A 76-residue minibinder against an Actinomycetes WD40 repeat protein

The binder covered a patch of β-strands and adjoining loops toward the C-terminal end of the target, a WD40 repeat domain-containing protein from Actinomycetes. Every structure and binding outcome described here came from computation, not from experiment.

Target sequence, possibly one domain of the protein: DNTRILTGSNDNTARIWDATTGQPIHQLTGHTGWVRSVAWSPDNTRILTGSNDNTARIWDATTRKLLRRLPRSASTVNALTWSPDNTRILTGSNDNTARIWDATTGQPIHQLTGHT

Starting binder: SRQARKKIRVIRRAIRRGIRSPGDRRFALDLLDFIEGELASGRDRARVRRLARNLRRVLRKHGVREAEQLVRQLAS

The binder's second and third helices faced the target. Each variant was made from the baseline, meaning the best design up to that point, and compared with it.

(1) The model indicated that A to R at position 46 left the interface with the target about as strong as before. Neither side chain made a steady contact from this binder loop, which probably explained the indifference. The starting design remained the baseline.

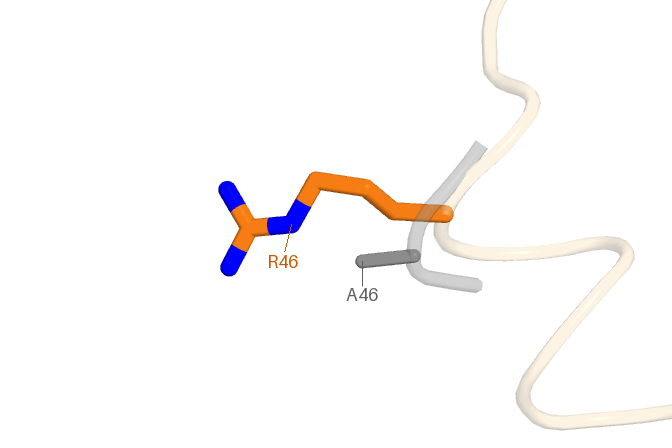
A to R at position 46, with no target residue near enough to draw; close-ups show old side chains in gray, new ones in orange and target residues in blue. Throughout, dashed lines are the polar contacts of just the one model drawn; only those that persist from model to model count as bonds in the text.

(2) On this prediction, F to W at position 27, D to Y at 30 and E to R at 38 made binding weaker. In helix 2, binder F27 had rested on target I100, H110, Q111 and L112, D30 had formed a salt bridge with target R88, and E38 had touched target T81. The variant could not be placed reliably. Added bulk or the lost charge pair may have been responsible.

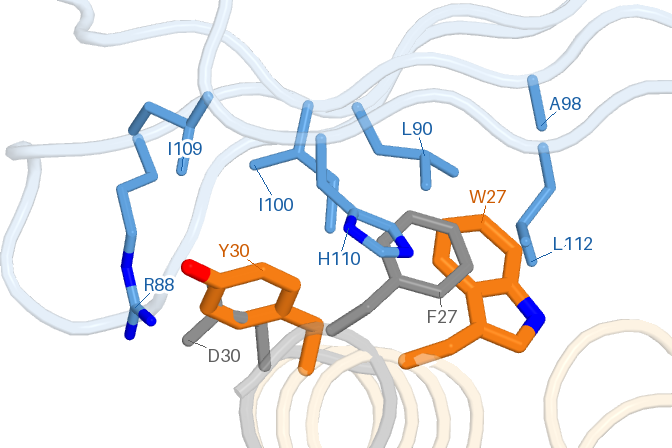
F to W at 27 and D to Y at 30, with target R88, I100, H110 and L112.

(3) Introducing G to H at position 23 decreased the predicted affinity. The glycine, in helix 2, had only grazed target H110, and the variant had no dependable binding geometry. So marginal a contact explained little, although there may have been no room for a ring.

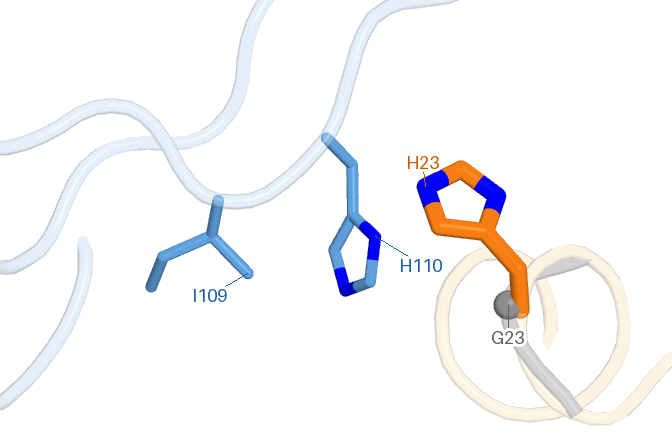
G to H at 23, with target I109 and H110.

(4) Grafting D to S at position 24, D to I at 30 and D to Q at 33 onto the baseline loosened its modelled grip. Binder D24 had hydrogen-bonded to target H110, while D30 and D33 had both paired with target R88. The model could not settle on a complex, plausibly because that arginine had lost its acidic partners.

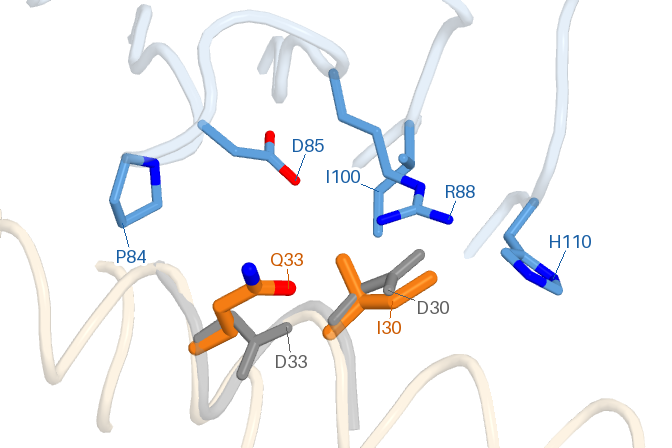
D to I at 30 and D to Q at 33, with target P84, D85, R88, I100 and H110.

(5) For F to Y at position 27, F to L at 34 and R to Q at 57, the computed verdict was unfavorable. Binder F34 had lain across target T81, W82, S83, R88, I89, L90 and I100. Binder R57, in helix 3, had met target L112 and hydrogen-bonded to the backbone of target T113. With no trustworthy placement, the three substitutions could not be told apart.

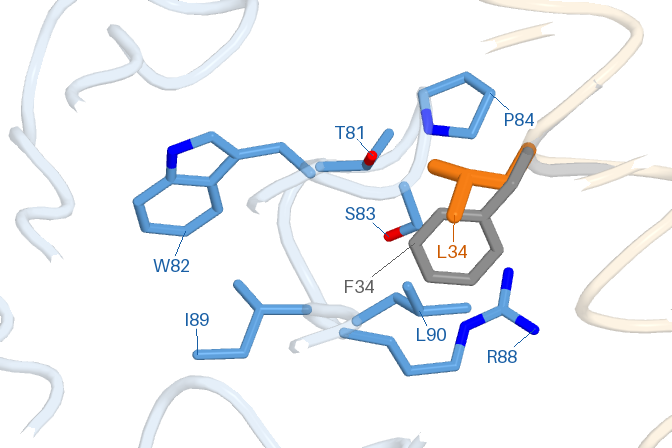
F to L at 34, superposed on the earlier complex, with target T81, W82, S83, R88 and L90.

(6) In the model, F to I at position 27, D to S at 30 and D to S at 33 weakened the interface, and the binder's position became uncertain. The variant gave up the ring beside target H110 and, like variant 4, the carboxylates facing target R88. Serine could still hydrogen-bond but could not offset a positive charge.

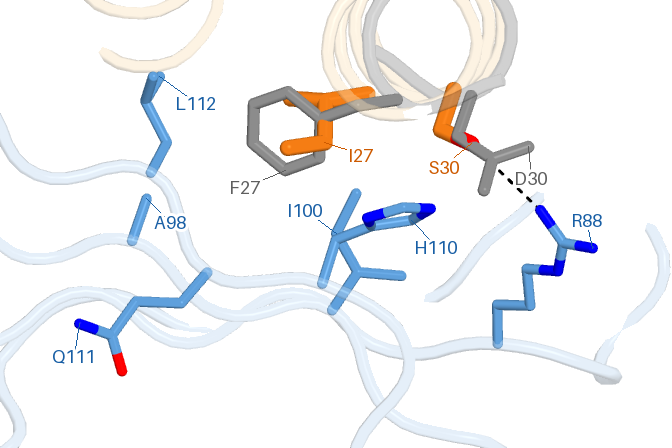
F to I at 27 and D to S at 30, with target R88, I100, H110 and L112.

(7) F to Y at positions 27 and 34, together with L to F at 51, was predicted to make binding weaker. Binder F34 and L51 had both pressed on target L90 from neighboring helices. Enlarging both, and adding a hydroxyl near that leucine, may have crowded the site, but no credible complex emerged to confirm this.

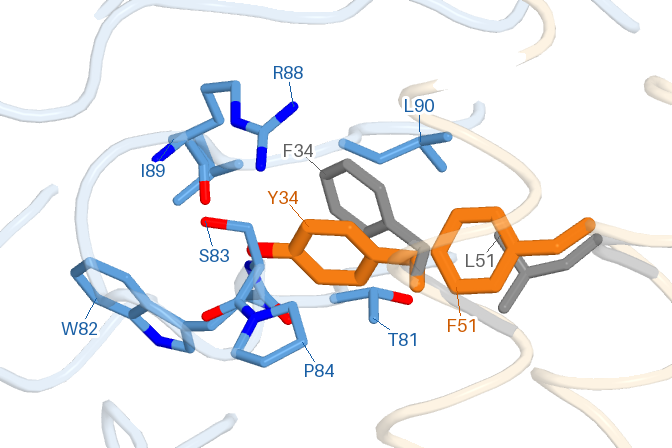
F to Y at 34 and L to F at 51, superposed on the earlier complex, with target T81, R88 and L90.

(8) Introducing R to H at position 47 lowered the computed affinity and left the docking unresolved. From helix 3, the arginine had hydrogen-bonded to the backbone of target L80 and leaned on target T81. Histidine was perhaps too short to keep that bond and too polar to compensate through packing.

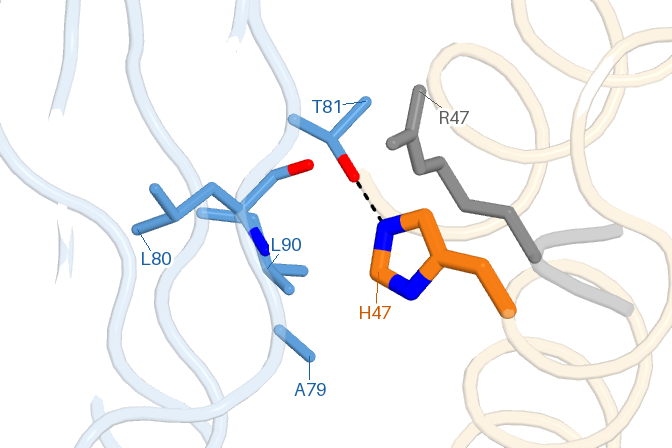
R to H at 47, with target A79, L80, T81 and L90.

(9) Adding G to A at position 23, L to E at 31 and R to K at 50 loosened the predicted grip, with no reliable placement. The original residues had only brushed target H110, L90 and A79, respectively. A carboxylate near the nonpolar target L90 was one possible liability. The starting design was still the baseline.

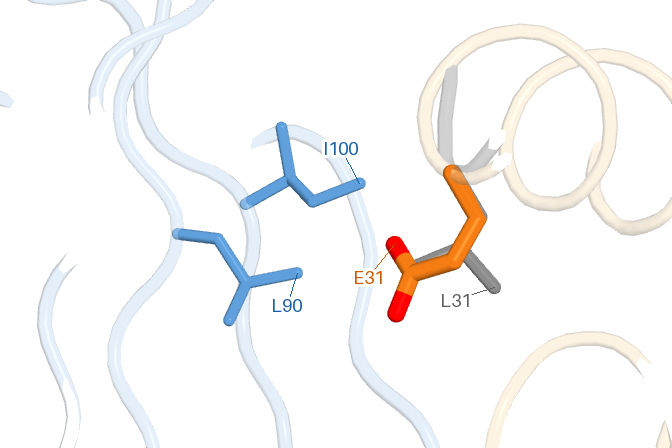
L to E at 31, superposed on the earlier complex, with target L90 and I100.

(10) For A to R at position 46, R to F at 47 and R to I at 50, the computed verdict was favorable, and all three were carried forward. The binder shifted on the target. Its F47 traded the arginine's backbone hydrogen bond for packing on target A79, G92 and S93, where small side chains could plausibly admit a ring. Binder I50 reached target N96, L112 and G114, and R46 hydrogen-bonded to target N96. Elsewhere, binder F27 and D30 left target I100. Because R46 had been neutral alone, the new nonpolar side chains were the likelier cause, though neither was isolated.

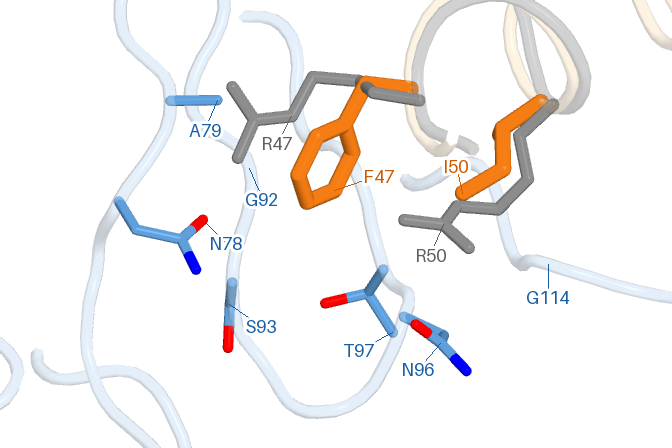
R to F at 47 and R to I at 50, with the binders superposed and target A79, G92, S93, N96 and G114.

(11) According to the model, F to Y at position 34, I to N at 50 and L to I at 51 greatly weakened the interface. The original side chains had covered target L90 and L112 between them, and the variant could not be docked with any certainty. More polar groups and altered branching probably suited these leucines poorly.

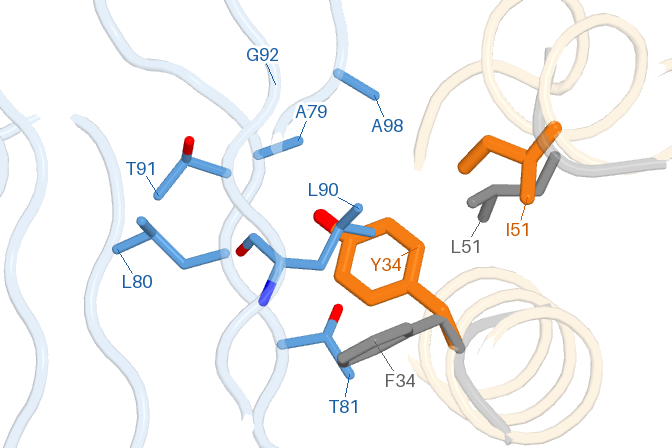
F to Y at 34 and L to I at 51, superposed on the earlier complex, with target T81, L90 and A98.

(12) On this prediction, E to L at position 38 made binding stronger, and the variant became the baseline. The glutamate had hydrogen-bonded to target T81 and touched target L90, whereas the leucine simply packed on T81. Avoiding a partly buried charge may have helped. So may adjustments elsewhere: binder D30 gained a hydrogen bond to target H110. Less helpfully, binder R46 lost its bond to target N96, and binder D33 came near the like-charged target D85.

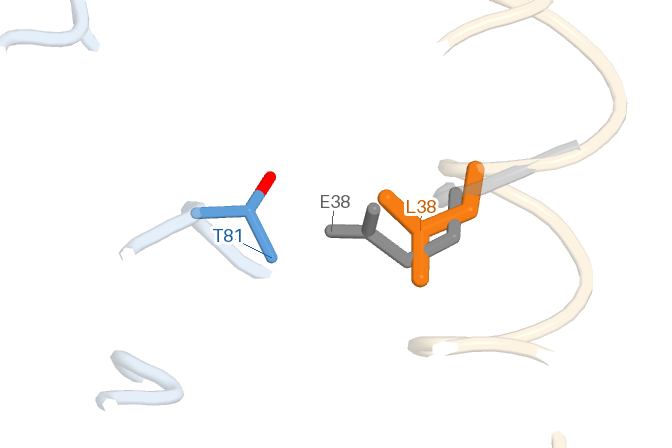
E to L at 38, with the binders superposed and target T81.

(13) Introducing F to M at position 34 left the predicted affinity about the same, and the baseline kept phenylalanine. Methionine retained target S83, R88, L90 and I100 but lost T81, W82 and I89, while binder L38 picked up target L90. This suggested that the site could accept a long, flexible nonpolar side chain in place of a ring.

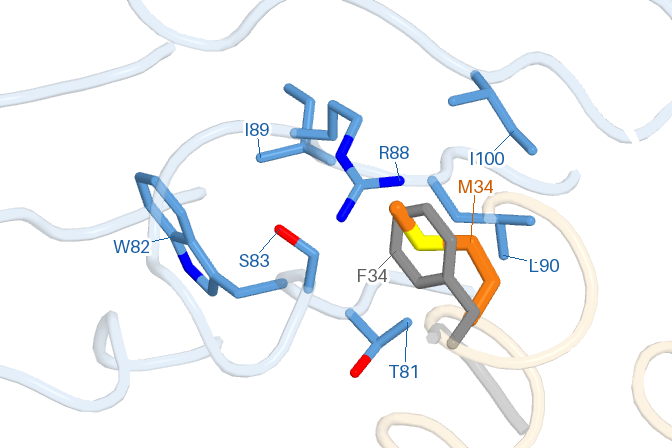
F to M at 34, with target T81, W82, S83, R88, I89, L90 and I100.

(14) Grafting F to Y at position 27, D to Y at 30 and N to Q at 54 onto the baseline loosened its modelled grip. Binder Y27 kept target H110 but lost L112. Binder Y30 hydrogen-bonded to target D85 and lay against R88, but forfeited the salt bridge and the bond to H110. Binder Q54 still touched target L112, without the asparagine's hydrogen bonds to T113. The lost polar pairings probably outweighed the new one.

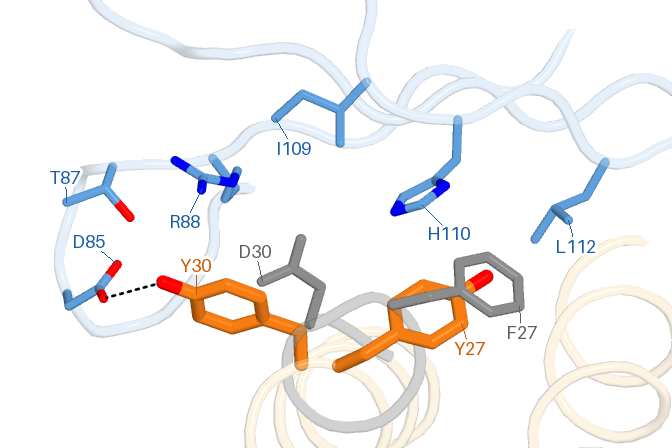
F to Y at 27 and D to Y at 30, with target D85, R88, H110 and L112.

(15) For R to S at position 26, R to A at 46 and F to R at 47, the computed verdict was strongly unfavorable. Binder S26 removed a positive charge near target R88, and position 46 had been making little contact. The binder shifted, with R47 hydrogen-bonding to the backbone of target V38 and L80 but abandoning the ring's contacts with target A79, L90, T91 and G92. Read with variant 10, this pointed to packing being worth more here than backbone bonds.

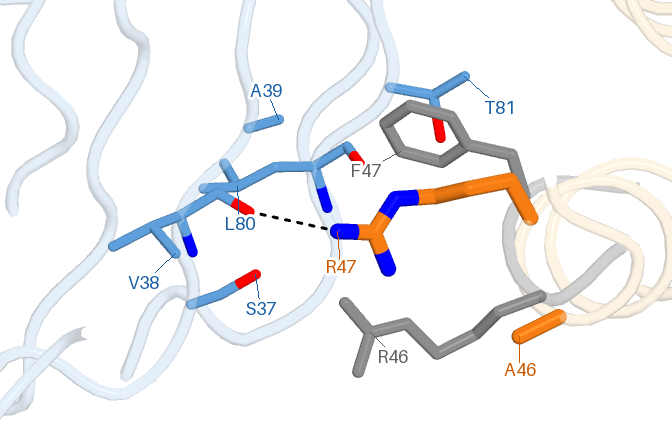
R to A at 46 and F to R at 47, with the binders superposed and target V38, L80 and T81.

(16) The model indicated that R to K at position 26, L to F at 31 and L to R at 51 severely weakened the interface, leaving no dependable complex. Binder L31 had rested on target L112, and L51 on target L90. Lysine preserved the charge at 26, so a bulkier ring and a new charge against the target's leucines were the likelier causes.

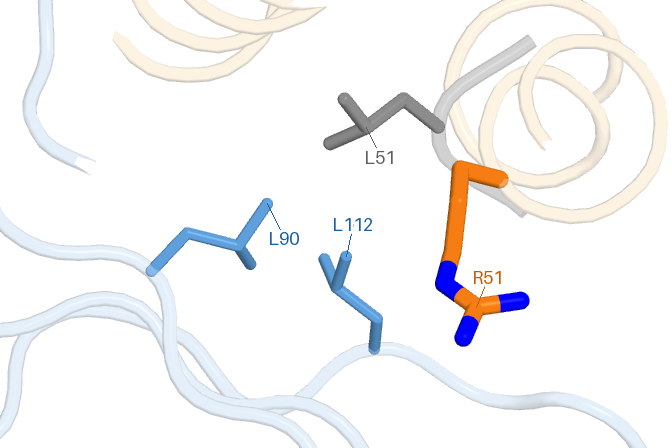
L to R at 51, superposed on the earlier complex, with target L90 and L112.

(17) D to L at position 33, L to E at 38 and R to E at 53 were predicted to make binding stronger, and all three were kept. Binder L33 replaced an acid near target D85 with packing on target S83, P84 and D85, while binder D30 still paired with target R88. The restored E38 scarcely reached target T81, and E53 made no steady contact where arginine had skimmed target G114 and H115. Position 33 offered the clearest explanation, although it was not isolated, and leucine at 38 proved dispensable in this combination.

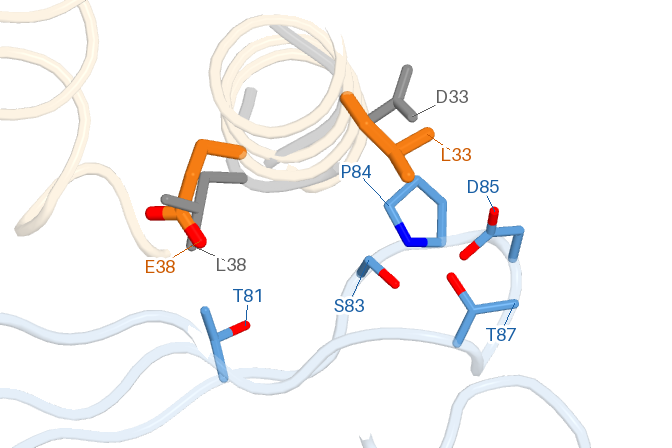
D to L at 33 and L to E at 38, with target T81, S83, P84, D85 and T87.

Variant 17 was the best design overall. It was predicted to bind far better than the start, with a confidently modelled interface, and differed from it by L33, R46, F47, I50 and E53.

Final binder: SRQARKKIRVIRRAIRRGIRSPGDRRFALDLLLFIEGELASGRDRRFVRILAENLRRVLRKHGVREAEQLVRQLAS

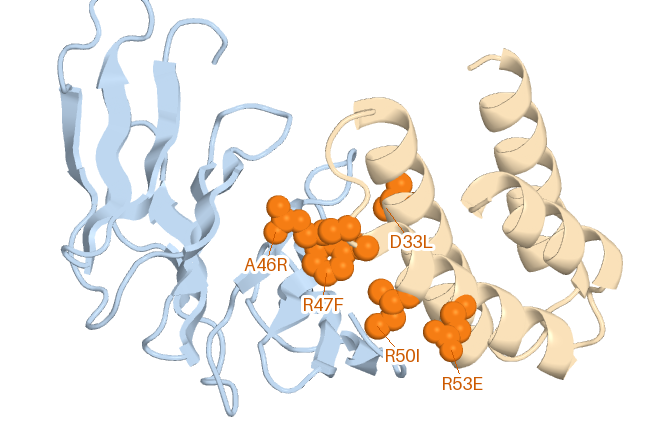
The final complex, with the target in pale blue, the binder in pale orange and side chains that differ from the start as orange spheres.

The predictions favored a nonpolar center on the binder: phenylalanine or methionine at 34 over target L90 and I100, phenylalanine at 47 along target A79 and G92, and L31, I50 and L51 against the target's leucines. Around it they favored binder F27 on target H110, D30 paired with target R88 and H110, leucine at 33 against the loop around target P84, and N54 and R57 hydrogen-bonding to target T113. Binder position 46 appeared to matter little, and the preference at 38 depended on context.

The predictions disfavored histidine at binder positions 23 and 47. They also weighed against variants that replaced binder F27 or D30, put tyrosine at 34, returned arginine to 47, or set charged, polar or bulkier side chains against target L90 and L112. These latter changes were all made in combination, so the case against each was less certain.